Biochemist: How does a small protein grip a surface that mixes opposite charges, aromatic rings and exposed backbone, when water competes for every polar group? That is the problem posed by the FAD-binding FR-type domain of Dictyostelium discoideum flavohemoprotein A.

The target sequence: RDTREFIVDRKVEESSNIISFYFKPADGKPIATYIPGQYITIKVPLTLENGEQRTHIRHYSLSDTPSEQYYRISVKKEDALKKSDPNGVVSNHLHANVKVGDKVLLSPPAGDYVVD

The starting minibinder, 94 residues long: GRRLSPSIQDEDFREVLIEVADGYGYSVSADGPLDADLELEAPVPYHRDGSVTAHIFVYDRNVDELFRRTFRARSLEEALRIYREVLEEIFREL

In silico complex, binder last:
């Protein structure tokens, strides 16, 4: 897939369970513009407890006024629905393991209206 | 039954998804476990001047995309009604 390498420029705690991530392009070149309401797609490589690796896909809204320098997403940490279940794996991974300076793969902004 | 993993940050939409999925016999767990039969995820719905644009993405256990849907509604109430209808259609097909 056509993805582009970004670097985590900044993480901002918005609340006890929400972190905003700011991504800048790793190559320093301009980012594709967007309209508020579009989303970007992030690929999240995860290693399971059995050693198997899977790449999960998440779409996050770009609701802020467009920046020419970065994309910003807000990730809510998902807790277990039942006490016996594990916490949300993907969201908890982003909160705990993806740090300033890390590389991530993003697809460009997308999101069109539904055609009736 | 089959296991469904939702990753829906909007609380109103998430509640509807859980209710519909329960009605179709899915065992629903948070954004994981990674061994779910289905993953439903979506960006936060976009609100502008009362209208709501929402997306639905559905993946199988191999993270292959099964469905995607995008819709726009004139209000949150209409958006949630459409969301329920689309989810029921999806679950009937799966």
């Amino acid at each position: 897939r056509d993805t582009r390498e970004f670097i985590v420029d900044r993480k901002v705690e918005e609340s006890s369970n929400i972190i905003s991530f700011y991504f800048k392009p790793a190559d320093g070149k301009p980012i594709a513009t967007y309209i508020p309401g579009q989303y970007i797609t992030i690929k999240v490589p995860l290693t399971l407890e059995n050693g198997e690796q899977r790449t999960h896909i998440r779409h996050y809204s770009l609701s802020d006024t467009p920046s020419e320098q970065y994309y910003r997403i807000s990730v809510k940490k998902e807790d277990a629905l039942k006490k016996s279940d594990p916490n949300g794996v993907v969201s908890n991974h982003l909160h705990a393991n993806v740090k300033v300076g890390d590389k991530v793969l993003l697809s460009p902004p997308a999101g069109d209206y539904v055609v009736d | 039954g089959r296991r469904l993993s939702p990753s829906i940050q909007d609380e109103d939409f998430r509640e509807v998804l859980i209710e519909v999925a329960d009605g179709y016999g899915y065992s629903v767990s948070a954004d994981g476990p990674l061994d779910a039969d289905l993953e439903l995820e979506a960006p936060v719905p976009y609100h502008r001047d009362g209208s709501v644009t929402a997306h639905i993405f559905v993946y199988d256990r191999n993270v292959d995309e099964l469905f995607r849907r995008t819709f726009r509604a004139r209000s949150l109430e209409e958006a949630l009604r459409i969301y329920r209808e689309v989810l029921e259609e999806i679950f009937r097909e799966l």

Structural biologist: Every structure and outcome here is a computed prediction, untested by experiment. Substitutions are always in the binder, and the partners they touch are in the target. Each mutant is built on, and compared with, the best design so far.

Biochemist: Take p.Glu39Asp, p.Pro43Glu, p.Tyr46Phe and p.Phe57Tyr. Glu39 bonds to target His56 and Arg58, Pro43 and Phe57 both touch Tyr39 and His59, and Tyr46 covers Pro36 and Gly37. Does predicted binding drop?

Structural biologist: Yes, steeply. Asp39 keeps only the Arg58 salt bridge, and Phe46 loses contact. Glu43 and Tyr57 gain hydrogen bonds to target Ser61 and Tyr39 respectively, perhaps too little to repay burying polar groups.

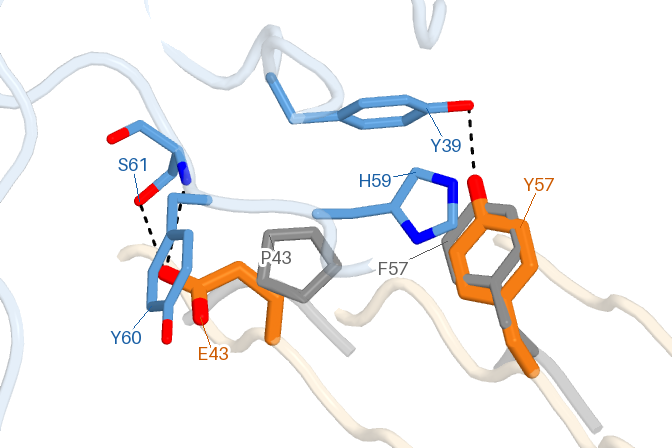
Substitutions p.Pro43Glu and p.Phe57Tyr, with old side chains gray, new ones orange, and target Tyr39, His59, Tyr60 and Ser61 blue. Each close-up shows one of several predicted models, with close polar atoms joined by dashes; only those that persist from model to model count as bonds in the text.

Biochemist: What would you expect from p.Gln9Trp, p.Glu39Gln and p.Val44Leu? Gln9 hydrogen-bonds to the target backbone at Ser74 and Lys76, Glu39 pairs with Arg58, and Val44's backbone bonds to Ser61.

Structural biologist: Much weaker binding is predicted. Leu44 keeps its backbone bond, but Trp9 and Gln39 only graze the target. Losing two polar anchors is the likely cost.

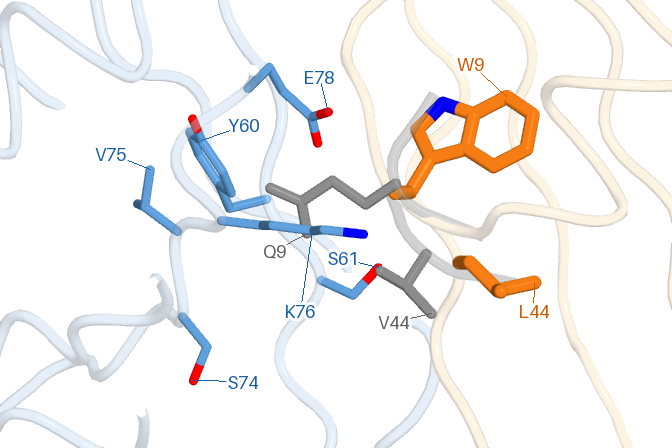
Substitutions p.Gln9Trp and p.Val44Leu with target Ser61, Ser74 and Lys76.

Biochemist: Briefly, what is the expected effect of p.Ser7Ala, p.Glu41Gln and p.Arg68Phe? Ser7 hydrogen-bonds to target Arg58, Glu41 to His59, and Arg68 brushes Tyr39.

Structural biologist: They are expected to diminish binding greatly. No reliable bound arrangement emerges, so the contacts cannot say which substitution is responsible.

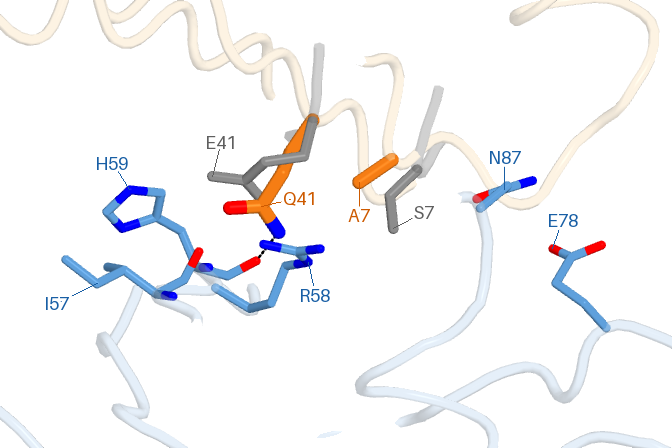
Substitutions p.Glu41Gln and p.Ser7Ala with target Arg58 and His59.

Biochemist: Is the mutant with p.Leu34Ile, p.Glu41Lys, p.His55Phe and p.Phe57Leu predicted to hold the target more firmly? Leu34 sits against target Leu46, Leu48, His56 and Val89, Glu41 against Arg58 and His59, and both rings against Tyr39.

Structural biologist: No, far less firmly, the prediction says, and the binder's placement is uncertain. Lysine beside target Arg58 may be repelled, though it is one change among four.

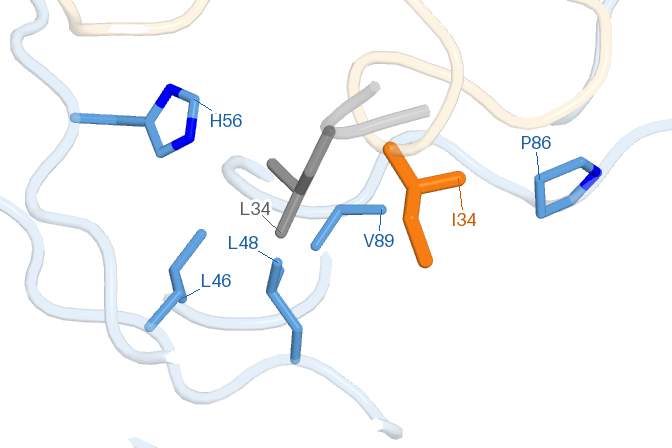
Substitution p.Leu34Ile, overlaid on the earlier pose, with target Leu46, Leu48 and His56.

Biochemist: Judge p.Arg14Val, p.Val44Thr, p.Tyr59Ala and p.Arg72Leu. Arg14 pairs with target Glu78, Val44 bonds to Ser61, Tyr59 rests on Ile57, and Arg72 skims Val114. Does predicted binding drop?

Structural biologist: Yes, sharply, leaving no trustworthy complex. Removing a salt bridge and an aromatic contact together could explain it.

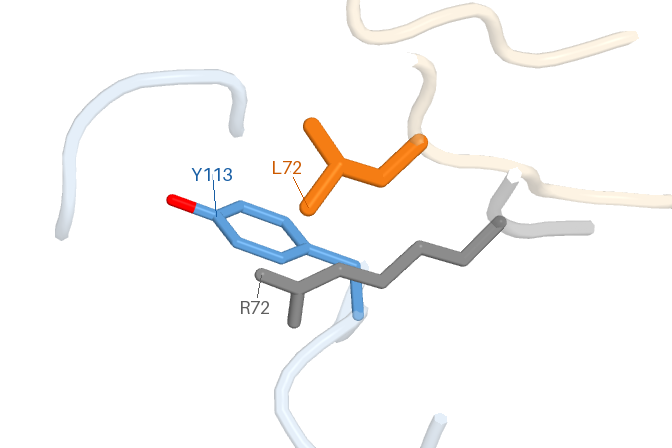
Substitution p.Arg72Leu with target Tyr113.

Biochemist: What should p.Ile8Leu, p.Ala42Leu, p.Tyr46Leu and p.Arg61Leu do? Ile8 grazes target Glu78, Ala42 grazes His59, Tyr46 covers Pro36 and Gly37, and Arg61's backbone bonds to Arg54.

Structural biologist: They are predicted to weaken binding greatly. The binder finds no dependable position, so crowding by the larger Leu42 is only a guess.

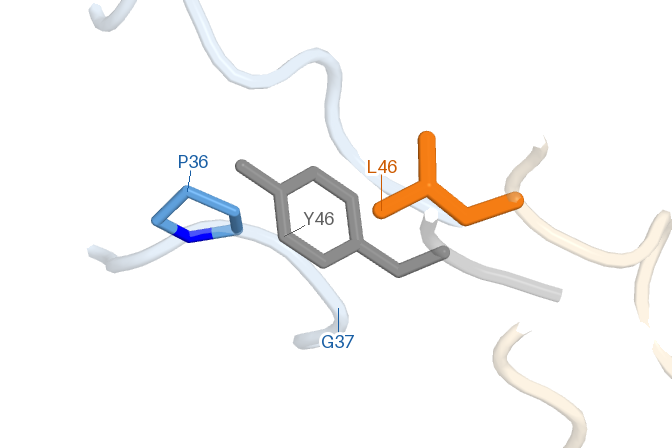
Substitution p.Tyr46Leu with target Pro36 and Gly37.

Biochemist: And the expected effect of p.Glu39Leu, p.Phe57Ile, p.Tyr59Arg and p.Arg72Trp? Glu39 pairs with target Arg58, the two rings cover Tyr39, His59 and Ile57, and Arg72 skims Val114.

Structural biologist: Greatly diminished binding is expected, with no settled geometry. Removing an acid and adding a base near target Arg58 plausibly spoils the charge match.

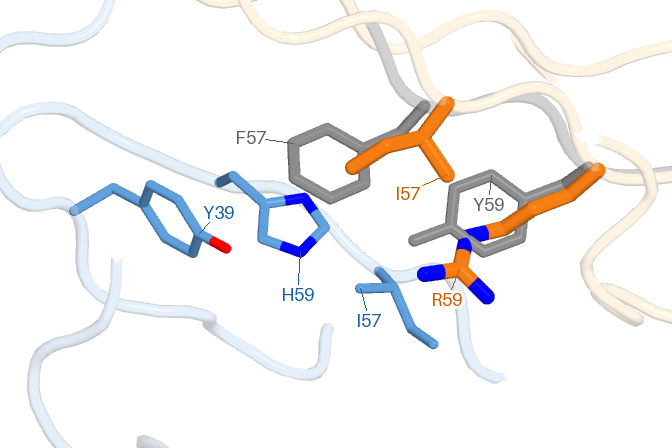
Substitutions p.Phe57Ile and p.Tyr59Arg, overlaid on the earlier pose, with target Tyr39, Ile57 and His59.

Biochemist: Is the target predicted to be held more firmly with p.Gln9Tyr, p.Ala42Ser, p.Val63Tyr and p.Thr70Asn? Gln9 bonds to target backbone, Ala42 grazes His59, Val63 touches His56, and Thr70 has no steady partner.

Structural biologist: No, far less firmly in the prediction, which cannot place the binder reliably. Tyrosine, like tryptophan, probably cannot reproduce the bonds of Gln9's amide.

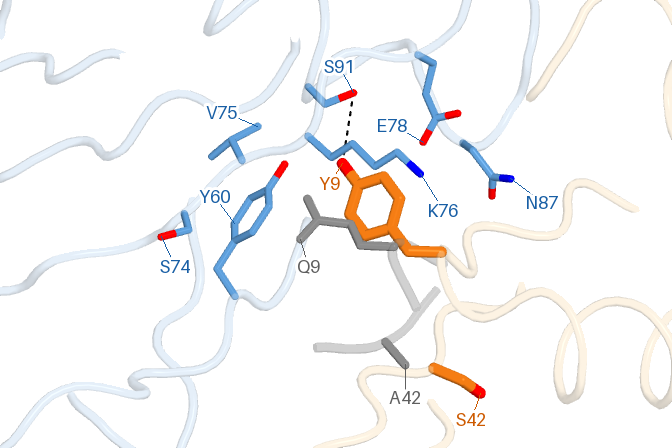
Substitutions p.Gln9Tyr and p.Ala42Ser with target Tyr60, Ser74 and Lys76.

Biochemist: Judge p.Glu11Pro, p.Ser29Asp and p.Tyr46Phe. Glu11 pairs with target Lys76, Ser29 brushes Leu81 and Asp85, and Tyr46 covers Pro36 and Gly37. Does predicted binding drop?

Structural biologist: Yes, it drops. Phe46 keeps its partners and adds Ser63, but Pro11 and Asp29 have none. The binder shifts, and its Asp31 loses a salt bridge to target Arg58. The two broken charge pairs probably matter.

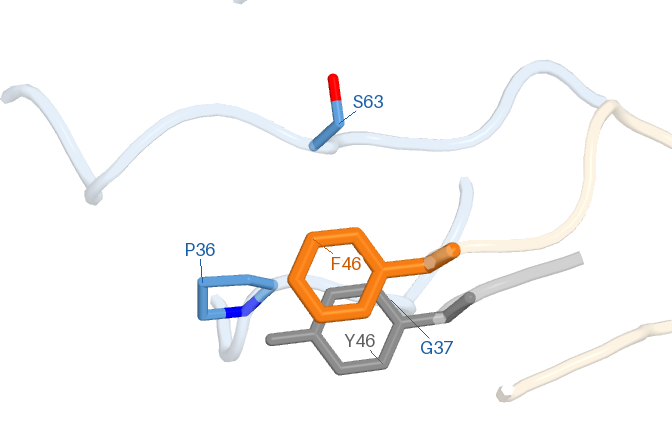
Substitution p.Tyr46Phe with target Pro36, Gly37 and Ser63.

Biochemist: What would you expect of p.Glu11Ala, p.Leu34Val and p.Val63Glu? Glu11 pairs with target Lys76, Leu34 meets the Leu46 and Leu48 patch, and Val63 touches His56.

Structural biologist: The predicted result is much weaker binding. Ala11 and Val34 lose contact, Glu63 hardly reaches target Thr55, and the binder shifts again. Both mutants lacking Glu11 move, suggesting that its salt bridge helps set the orientation.

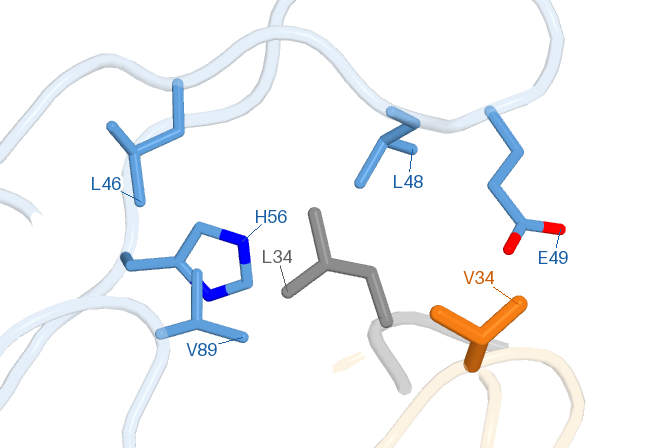
Substitution p.Leu34Val with target Leu46, Leu48 and Val89.

Biochemist: In short, what effect is expected from p.Ser7Ala, p.Ala30Ile, p.Glu41Asn and p.Pro45Phe? Ser7 bonds to target Arg58 and Glu41 to His59, Ala30 skims the loop around Leu81, and Pro45 has no steady partner.

Structural biologist: They are expected to enhance binding, and all four carry forward. Ala7 still touches target Arg58, while Ile30 lies against Glu78 and bonds through its backbone to Asn87 and Gly88. Asn41 hydrogen-bonds to the backbone of target Ile57 and His59, and Phe45 takes over Pro36 and Gly37 from binder Tyr46. Added packing and backbone bonds probably help, though no substitution can take sole credit.

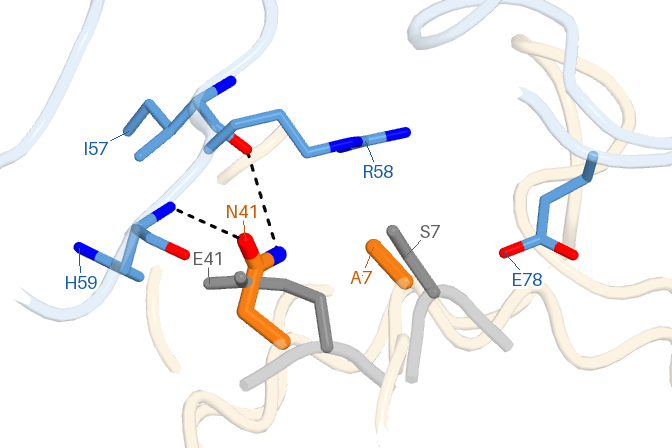
Substitutions p.Glu41Asn and p.Ser7Ala with target Ile57, Arg58 and His59.

Biochemist: Is that design predicted to bind more firmly with p.Arg3Ile, p.Ala7Asp, p.Gly32Asp and p.Asn41Leu? Arg3 grazes target Asp85, Ala7 touches Arg58, Gly32 skims the Val89 loop, and Asn41 bonds to backbone.

Structural biologist: No, far less firmly, as modelled. Ile3 and Asp32 lack partners. Asp7 pairs with target Arg58 but approaches the like-charged Glu78, and Leu41 packs without hydrogen bonding. Those costs seem to outweigh the new salt bridge.

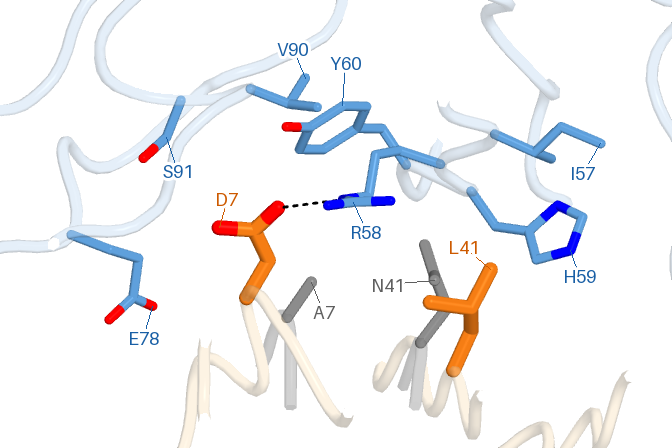
Substitutions p.Asn41Leu and p.Ala7Asp with target Arg58, His59 and Glu78.

Biochemist: Judge p.Gln9His, p.Ile30Ser, p.Gly32Asp and p.Pro43Thr. Gln9 bonds to target Ser74 and Lys76, Ile30 touches Glu78, Gly32 skims Val89, and Pro43 rests on His59 and Tyr60. Does predicted binding drop?

Structural biologist: Yes, heavily. His9 bonds to target Glu78, Ser30 to Lys83 and Asp85, and Thr43 to His59, while Asp32 is unpartnered. The binder shifts, breaking the salt bridges of its Glu11 and Arg14, which the new bonds apparently cannot replace.

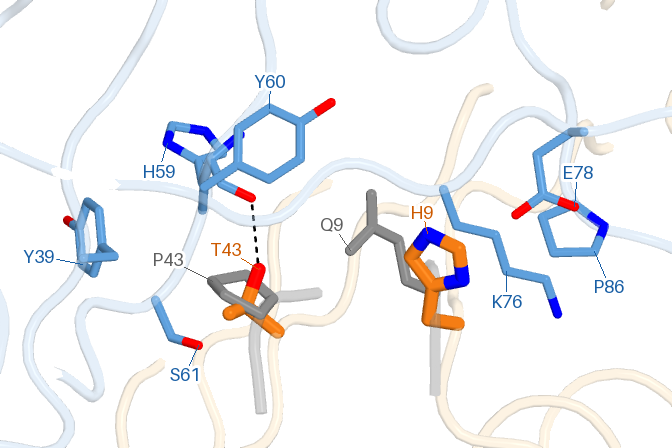
Substitutions p.Gln9His and p.Pro43Thr with target His59, Ser61 and Glu78.

Biochemist: What should p.Ala7Leu, p.Arg14Tyr, p.Arg48Gln and p.Arg72Lys do? Ala7 touches target Arg58, Arg14 pairs with Glu78 near Lys76, Arg48 has no steady partner, and Arg72 brushes Tyr113.

Structural biologist: As modelled, they weaken binding greatly. Leu7 adds target Tyr60 and Lys72 settles on Tyr113, but Tyr14 and Gln48 make no lasting contact. I suspect the lost Glu78 salt bridge.

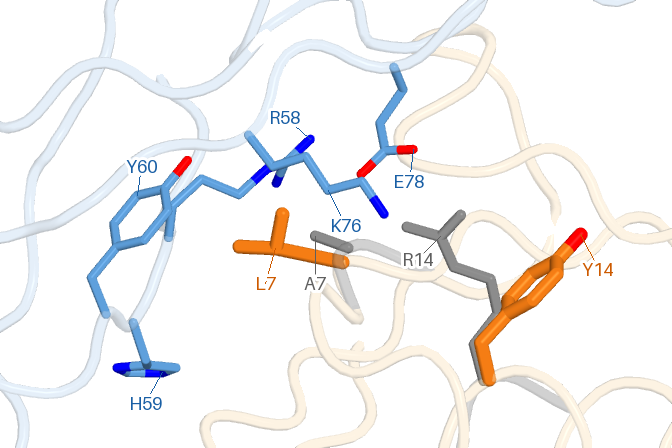
Substitutions p.Ala7Leu and p.Arg14Tyr with target Arg58, Tyr60 and Glu78.

Biochemist: What is the expected effect of p.Asp31Gln, p.Phe45Asn, p.Arg48Leu and p.Arg68Leu? Asp31 pairs with target Arg58 and bonds along Gly88 to Ser91. Phe45 covers Pro36 and Gly37, Arg48 is free, and Arg68 brushes Tyr39.

Structural biologist: Binding is expected to diminish greatly, with no credible complex. Aspartate suits the backbone amides at the start of the target's helix, and longer, neutral glutamine probably does not. Losing the Phe45 ring may also contribute.

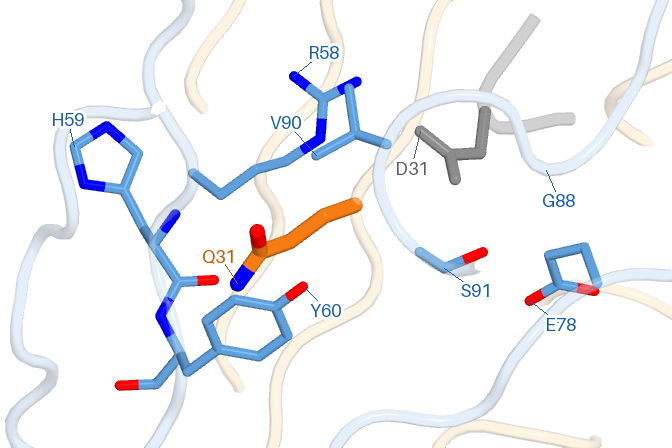
Substitution p.Asp31Gln, overlaid on the earlier pose, with target Arg58, Val90 and Ser91.

Biochemist: Are p.Ser29His, p.Leu34Asp and p.Thr70Ala expected to leave the target held more firmly? Ser29 grazes target Asp85, Leu34 touches Leu46, Leu48, His56 and Val89, and Thr70 is free.

Structural biologist: No, about as firmly by prediction, so they are not kept. His29 leans on target Asp85, and Ala70 stays free. Asp34 still touches Leu48 and hydrogen-bonds to Arg54 and His56, perhaps offsetting the lost hydrophobic contact.

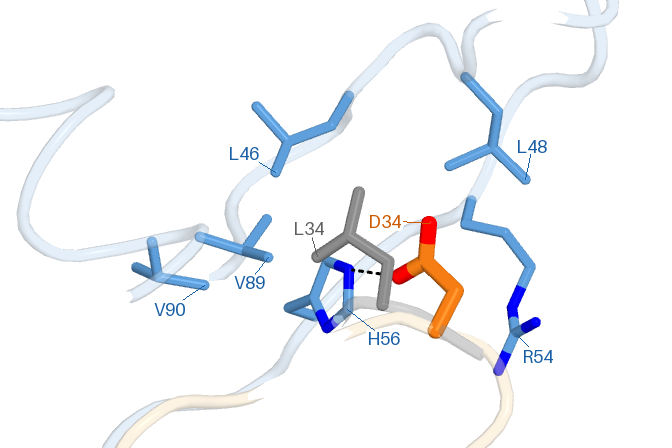
Substitution p.Leu34Asp with target Leu48, Arg54 and His56.

Biochemist: Judge p.Gly32Asn, p.Glu39Asp and p.Arg61Glu. Gly32 skims target Val89, Glu39 bonds to His56 and Arg58, and Arg61's backbone bonds to Arg54. Does predicted binding drop?

Structural biologist: No, it climbs, and all three are kept. Asn32 rests on target Val89, Asp39 retains Arg58, and Glu61 keeps the backbone bond. Binder Pro33 now meets target His56 and Val90. Closer loop packing and extra negative charge near target Arg54 may help. Since p.Glu39Asp also appears in a much poorer mutant, its own contribution is unclear.

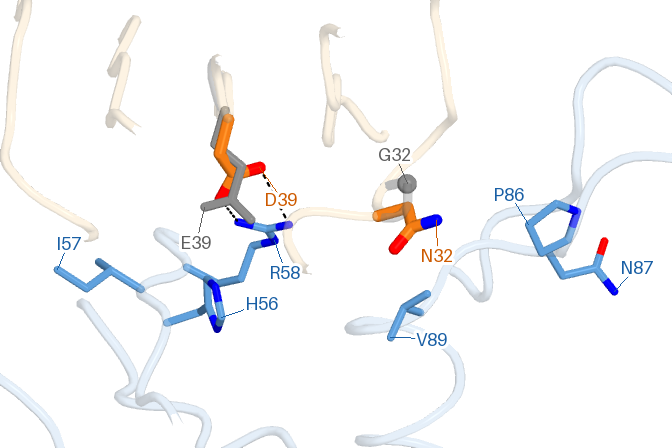
Substitutions p.Glu39Asp and p.Gly32Asn with target His56, Arg58 and Val89.

Biochemist: What would you expect from p.Asp39Phe, p.Val63Arg and p.Arg72Phe? Asp39 pairs with target Arg58, Val63 touches Arg54, His56 and Ile57, and Arg72 lies on Tyr113.

Structural biologist: Far weaker binding is predicted, with no convincing placement. Deleting the salt bridge and putting arginine beside target Arg54 are both plausible causes.

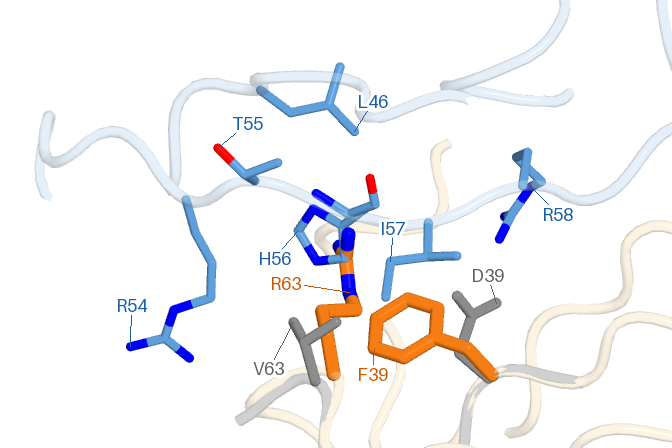
Substitutions p.Val63Arg and p.Asp39Phe, overlaid on the earlier pose, with target Arg54, His56 and Arg58.

Biochemist: Which design is best overall?

Structural biologist: The one combining p.Ser7Ala, p.Ala30Ile, p.Gly32Asn, p.Glu39Asp, p.Glu41Asn, p.Pro45Phe and p.Arg61Glu. It is predicted to bind far better than the start, with a confidently modelled interface.

Its sequence: GRRLSPAIQDEDFREVLIEVADGYGYSVSIDNPLDADLDLNAPVFYHRDGSVTAHIFVYDENVDELFRRTFRARSLEEALRIYREVLEEIFREL

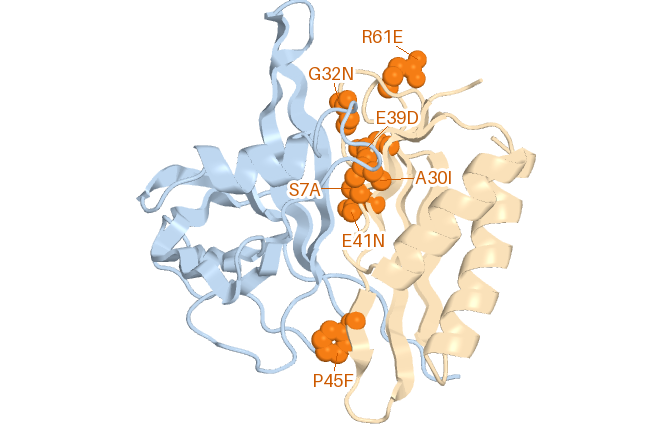
The whole final complex, target pale blue and binder pale orange, with side chains that differ from the start as orange spheres.

Biochemist: So what does this target want from a binder?

Structural biologist: The predictions favor acids at binder positions 31 and 39 around target Arg58, with Asp31 also capping the target's helix. They favor binder Glu11 and Arg14 opposite target Lys76 and Glu78, and the amides of binder Gln9 and Asn41 against exposed target backbone. Packing comes from binder Ile30, Pro43 and Val63 and the rings of Phe45, Phe57 and Tyr59. Small alanine suffices at binder position 7, while position 34 seems to tolerate aspartate.

They disfavor rings at binder position 9, neutral residues at 11, 14, 31 or 39, and new positive charges near target Arg54 and Arg58. Because the substitutions always come in groups, each of these preferences remains an inference.